A binder for this site on the Halobacteroidaceae hydrogenase maturation protease had to cover exposed hydrophobic side chains while accommodating the acidic groups and backbone atoms among them. Burying such polar groups is costly unless something replaces the water they lose.

Target sequence, possibly a single domain: MSYRLAVIGLGDIRKQDKGVAIYLIEKLKVMFSEKLDISFINGGADGEDLFETLQSIQAEKVVILDTMRELIQPGELDYLIIKPTESKSLKELLMVTIGIFSDSWGKKLSTALSDKFYDILNKISNIIKDLLN

Starting antibody Fv: VH: QITLKESGPTLVKPTQTLTLTCTFSGFLKSLDSPSASWIRQPPGKALEWLASIVHEDRTSNNPSLKSRLTVTKDTSKNQVVLTMTNMDPVDTATYYCARIFVGGYFRFLLQIWGQGTLVTVSS VL: DIQMTQSPSSLSTSVGDRVTITCRASQDISKYLAWYQQKPGKAPKLLIYAASSLQSGVASRFSGSGSGTDFTFTISSLQPEDVATYFCQQGLSPAQTFGQGTKLEIK

All structures and outcomes here were computed, and none was measured in an experiment. Numbering is sequential along each chain. Antibody residues are marked VH or VL, and unmarked residues belong to the target. Each variant was built on the working design, the best one so far, and compared with it.

## Variant 1: CDR-H2 and CDR-H3

VH Glu56Asn, VH Arg58Lys and VH Gly104Arg together gave a predicted improvement and were carried forward. VH Gly104 had offered only backbone hydrogen bonds, whereas the arginine formed a salt bridge with Asp66, bonded to the Asp46 backbone and lay against Leu10. VH Asn56 took over contacts with the Leu71 to Gln73 loop that VH position 58 gave up, adding a backbone hydrogen bond to Leu71. Removing a negative charge plausibly suited this acidic site, but no mutation could be credited alone.

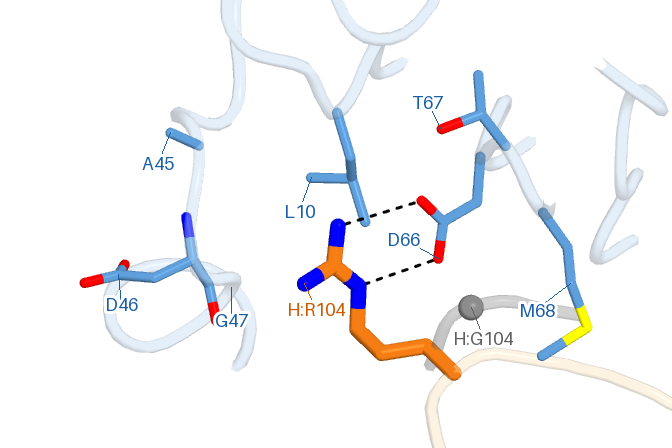
VH Gly104Arg near Leu10, Asp46 and Asp66, with the old residue in gray, the new side chain in orange and target residues in blue. Here and below, any dashes link polar atoms that lie close in one sampled model; a bond that most other predictions lack is treated as absent in the text.

## Variant 2: CDR-H1 and CDR-H3

Relative to the working design, VH Leu28Phe, VH Arg99Gln and VH Phe108Tyr were predicted to weaken binding and were dropped. VH Arg99 had paired with Asp78 and bonded to the Tyr79 backbone, but glutamine only grazed Asp78. The other two positions still met Tyr79 and Leu71, making the lost arginine the likeliest cause.

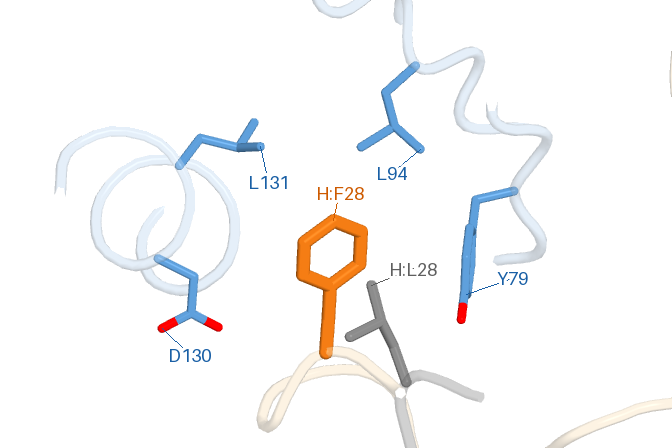
VH Leu28Phe beside Tyr79 and Leu94.

## Variant 3: VH position 33

The computed effect of VH Ser33Val on binding was negative, so serine stayed. Neither residue made steady contact with the target, yet VH His55 and VH Asn56 lost hydrogen bonds to the backbone of Gln73 and Leu71, respectively. The effect was presumably indirect.

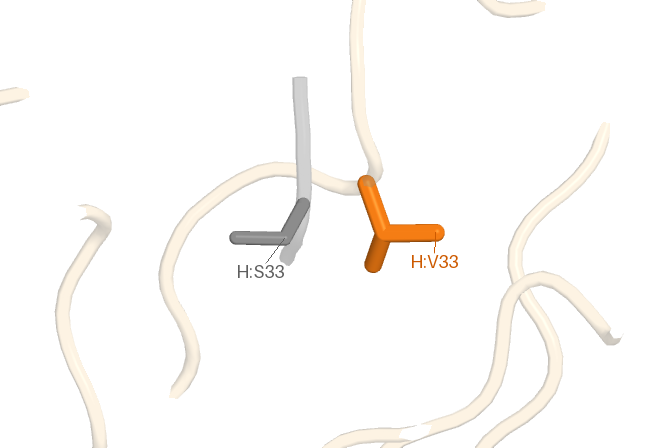
VH Ser33Val, with no target residue near enough to draw.

## Variant 4: VH positions 55 and 103

With VH His55Gly and VH Gly103Gln, modelled binding moved downward, and both were discarded. The histidine had touched Ile72, Gln73, Glu76 and Asp78 and bonded to the target backbone. Glycine kept none of this, and neighbouring VH Asn56 also lost contacts. A new hydrogen bond from VH Gln103 to Asp66 apparently could not compensate.

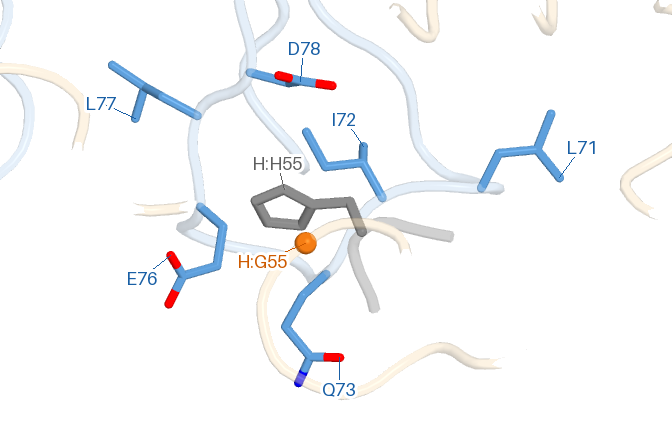
VH His55Gly beside Ile72, Gln73, Glu76 and Asp78.

## Variant 5: VH position 105

VH Tyr105Val left predicted affinity about level and was not adopted. Tyrosine had rested against Leu50 and Met95, while valine met Phe51 and Met95, seemingly an even exchange of hydrophobic contacts.

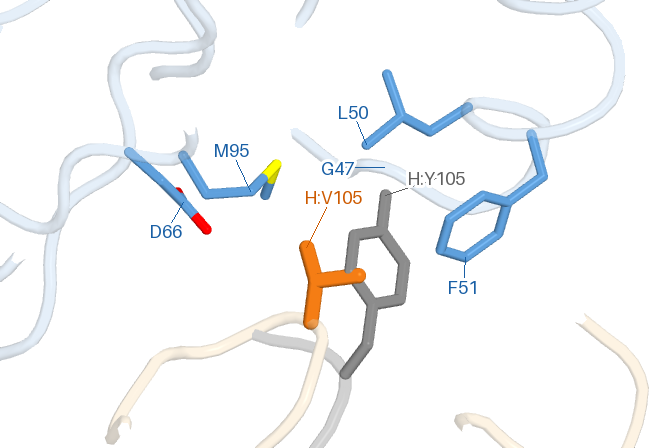
VH Tyr105Val near Leu50, Phe51 and Met95.

## Variant 6: Across the VH loops

VH Leu31Phe, VH Asn56Tyr and VH Val102Gln amounted to a large predicted setback and were rejected. The phenylalanine gained contacts, but the tyrosine lost the backbone hydrogen bond to Leu71. The glutamine gave up Met68 and a backbone bond to Thr97, leaving a polar side chain against Leu71 and Ile72. Either loss could have contributed.

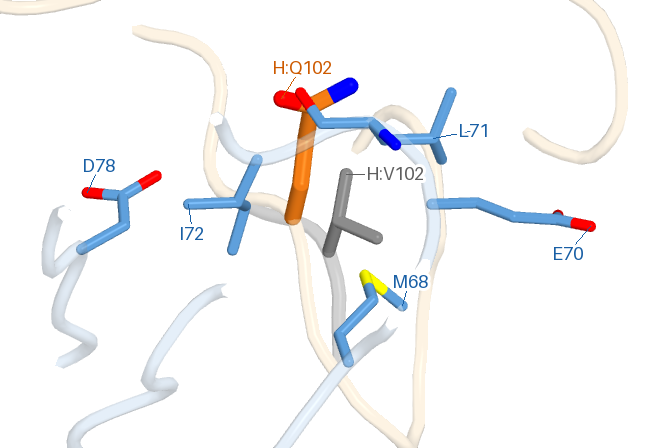
VH Val102Gln near Met68, Leu71 and Ile72.

## Variant 7: CDR-H3 and CDR-L2

A variant carrying VH Tyr105Val and VL Ser53Asn was expected to bind about as well as the working design, which stayed unchanged. The valine touched Leu50, Phe51 and Met95, and the asparagine reached Phe51 where serine had made no steady contact. VH Arg107 meanwhile lost its salt bridge to Glu70, perhaps offsetting these additions.

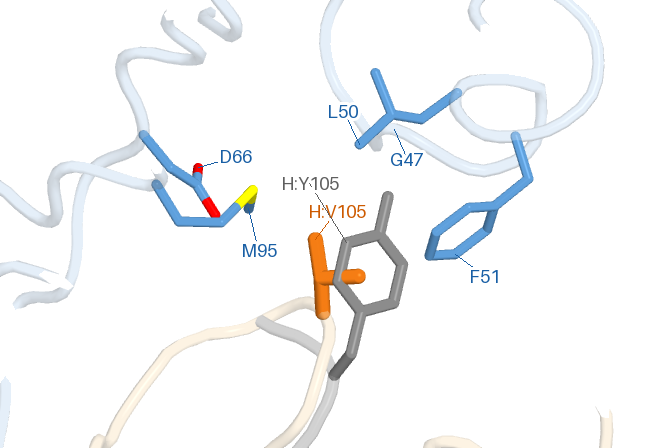
VH Tyr105Val with Leu50, Phe51, Asp66 and Met95.

## Variant 8: Adding VL position 55

For VH Tyr105Val, VL Ser53Asn and VL Gln55Phe, the computed outcome was strongly positive, and all three entered the working design. VL Gln55 had lacked a steady partner, but phenylalanine settled against Ile82. VL Tyr49 also gained Ile82, and VH Leu109 reached Leu80.

Only VL Gln55Phe distinguished this variant from the previous one, so it accounted for the gain in this background, probably by covering more of the hydrophobic strand. Whether it needed its two companions was not tested.

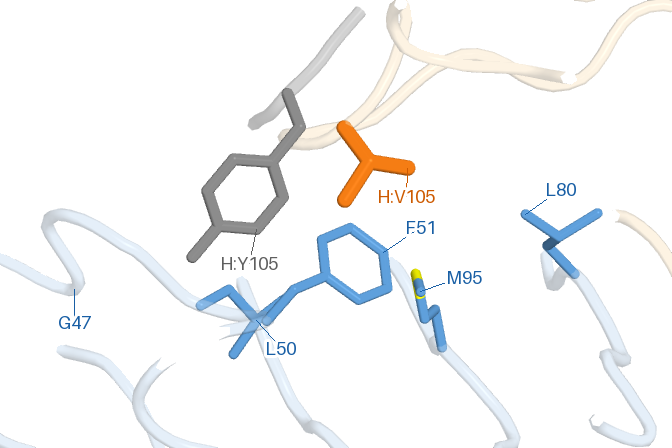
VH Tyr105Val with Leu50, Phe51, Leu80 and Met95.

## Variant 9: Leucine at VH position 102

According to the model, VH Val102Leu moved binding upward, and it was kept. Leucine lost valine's contact with Met68 but retained Leu71, Ile72 and the backbone hydrogen bond to Thr97, adding another to Asp78. Adjacent VH Phe101 gained Asp78 and Met95. The longer nonpolar side chain may have seated the loop better.

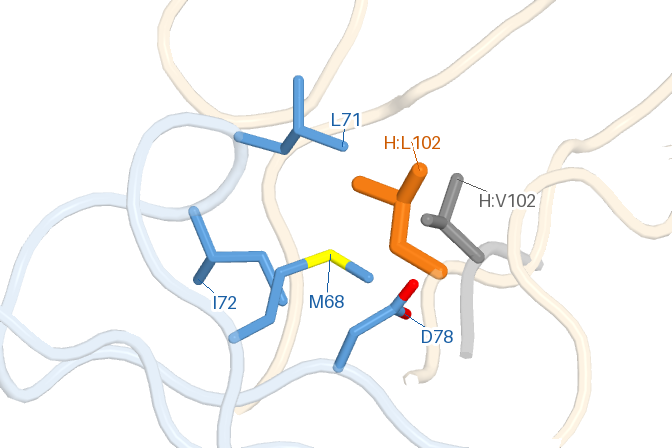
VH Val102Leu near Leu71, Ile72 and Asp78.

## Variant 10: Arginine at VH position 102

VH Leu102Arg sent predicted affinity sharply down, so leucine remained. Arginine preserved the leucine's contacts and added a salt bridge to Asp78 and a hydrogen bond to the Leu71 backbone. However, VH Val54 lost Leu71, and VH Asn56 lost its bonds to the backbone of Glu70 and Leu71. Placing a charge against hydrophobic residues and disturbing CDR-H2 probably cost more than the new bonds returned.

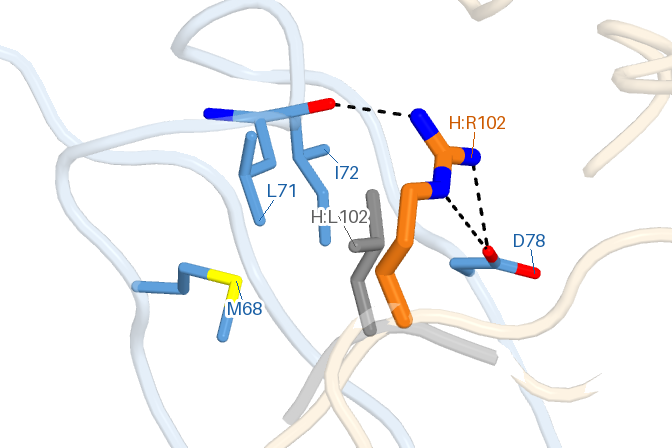
VH Leu102Arg near Leu71, Ile72 and Asp78.

## Variant 11: VH positions 30, 102 and 105

VH Ser30Gln, VH Leu102Val and VH Val105Leu were a predicted setback and were set aside. The glutamine reached Lys123, but the valine lacked leucine's backbone bonds to Asp78 and Thr97. VH Leu105 merely brushed Leu50, where valine had engaged both Leu50 and Phe51. Reversing the earlier gain at VH position 102 likely explained part of the decline.

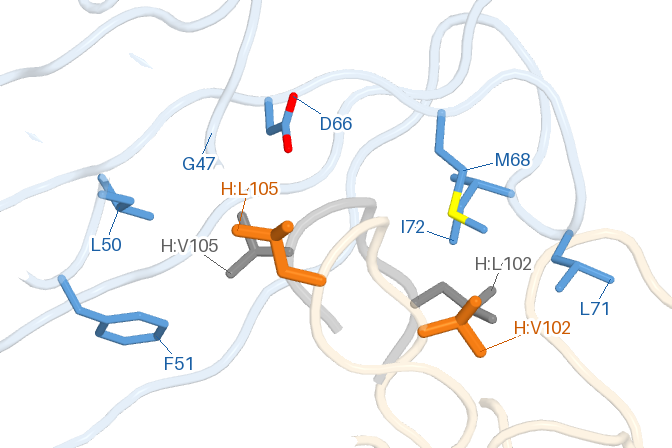
VH Leu102Val and VH Val105Leu with Leu50, Phe51, Met68 and Leu71.

## Variant 12: VH positions 55 and 111

Compared with the working design, the variant with VH His55Asn and VH Gln111Thr was predicted to bind better, and it took over. Asparagine kept histidine's contact with Ile72 and its hydrogen bonds to Glu76 and the Gln73 backbone, while shedding other contacts. Threonine touched Leu80, as glutamine had. These contacts did not explain the gain.

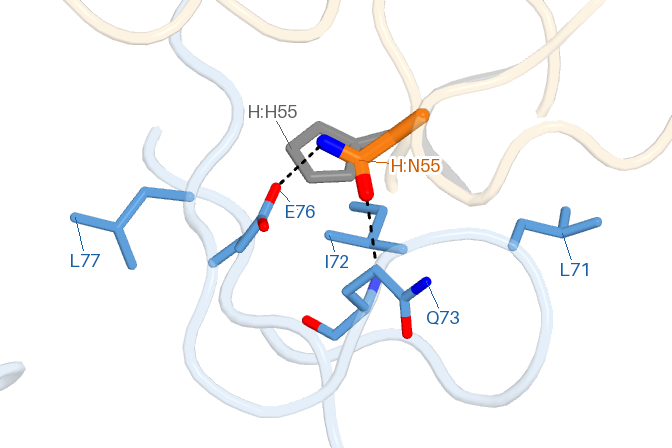
VH His55Asn beside Ile72, Gln73 and Glu76.

## Variant 13: VH positions 30, 54 and 104

The computed result for VH Ser30Gly, VH Val54Leu and VH Arg104Ser was unfavorable, and none was retained. Although close to positively charged Lys18, the arginine had bridged Asp46 and Asp66 and bonded to the backbone of Ala45 and Thr67. Serine bonded only to Asp66. The glycine lost Tyr79 and the leucine still met Leu71, but the missing salt bridges seemed the larger change.

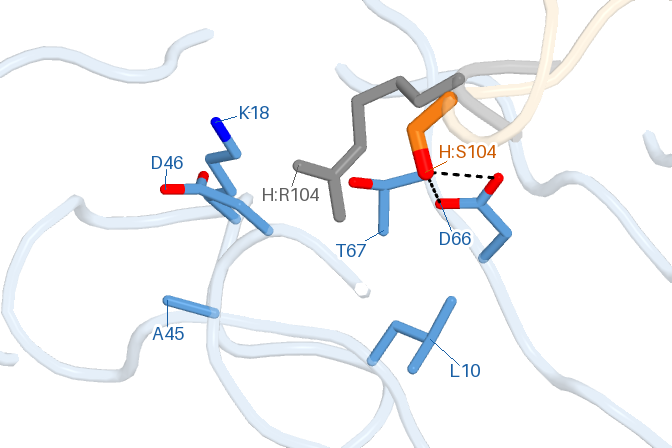
VH Arg104Ser near Lys18, Asp46 and Asp66.

## Variant 14: CDR-H3 and the VL framework

After VH Leu102Gly, VH Arg107Val and VL Tyr49Val, modelled binding fell steeply, and the working design stood. Glycine surrendered leucine's packing and backbone bonds, and VL Val49 kept Ile82 but lost Phe51 and Met95. VH position 107 hardly met the target with either residue. The antibody also shifted on the target, plausibly because two hydrophobic patches lost cover at once.

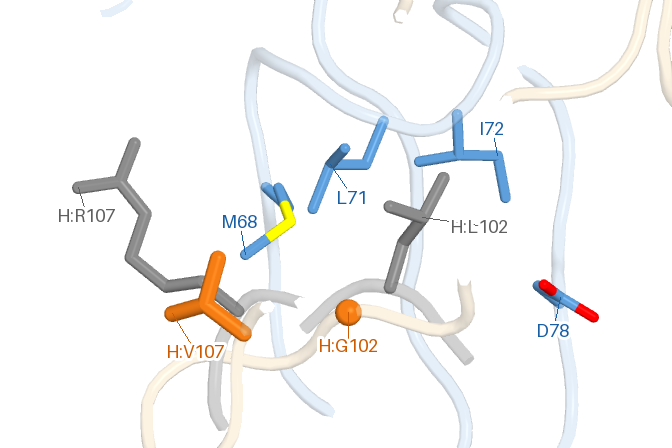
VH Leu102Gly and VH Arg107Val near Met68, Leu71 and Ile72.

## What the predictions favored

Variant 12 was the best design overall, with a confidently modelled interface and far better predicted binding than the start. Its VH carried Gly104Arg, Glu56Asn, Arg58Lys, Tyr105Val, Val102Leu, His55Asn and Gln111Thr, and its VL carried Ser53Asn and Gln55Phe.

Final sequence: VH: QITLKESGPTLVKPTQTLTLTCTFSGFLKSLDSPSASWIRQPPGKALEWLASIVNNDKTSNNPSLKSRLTVTKDTSKNQVVLTMTNMDPVDTATYYCARIFLGRVFRFLLTIWGQGTLVTVSS VL: DIQMTQSPSSLSTSVGDRVTITCRASQDISKYLAWYQQKPGKAPKLLIYAASNLFSGVASRFSGSGSGTDFTFTISSLQPEDVATYFCQQGLSPAQTFGQGTKLEIK

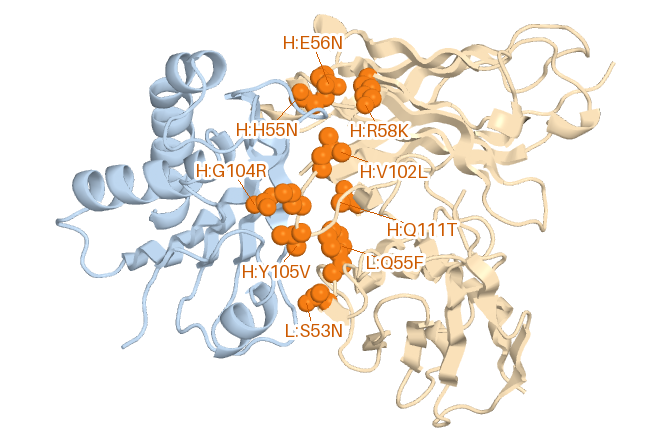
The final complex, with the target in pale blue, the antibody in pale orange and side chains that differ from the start as orange spheres.

The predictions most clearly favored phenylalanine at VL position 55, over Leu80 and Ile82, and leucine at VH position 102, against Met68, Leu71 and Ile72. VH Phe101 and VL Tyr49 supplied further aromatic cover, while VH position 105 accepted tyrosine or valine.

Evidence from combined mutations favored arginine at VH position 99 for Asp78 and at VH position 104 for Asp46 and Asp66. It also favored compact polar asparagines at VH positions 55 and 56, along the stretch from Glu70 to Glu76.

The predictions argued against arginine at VH position 102 and valine at VH position 33. Less directly, they disfavored glutamine at VH position 102 and glycine there or at VH position 55. Extra contacts were not enough by themselves, and the variants predicted to bind worse repeatedly lost hydrogen bonds between CDR-H2 and the target backbone.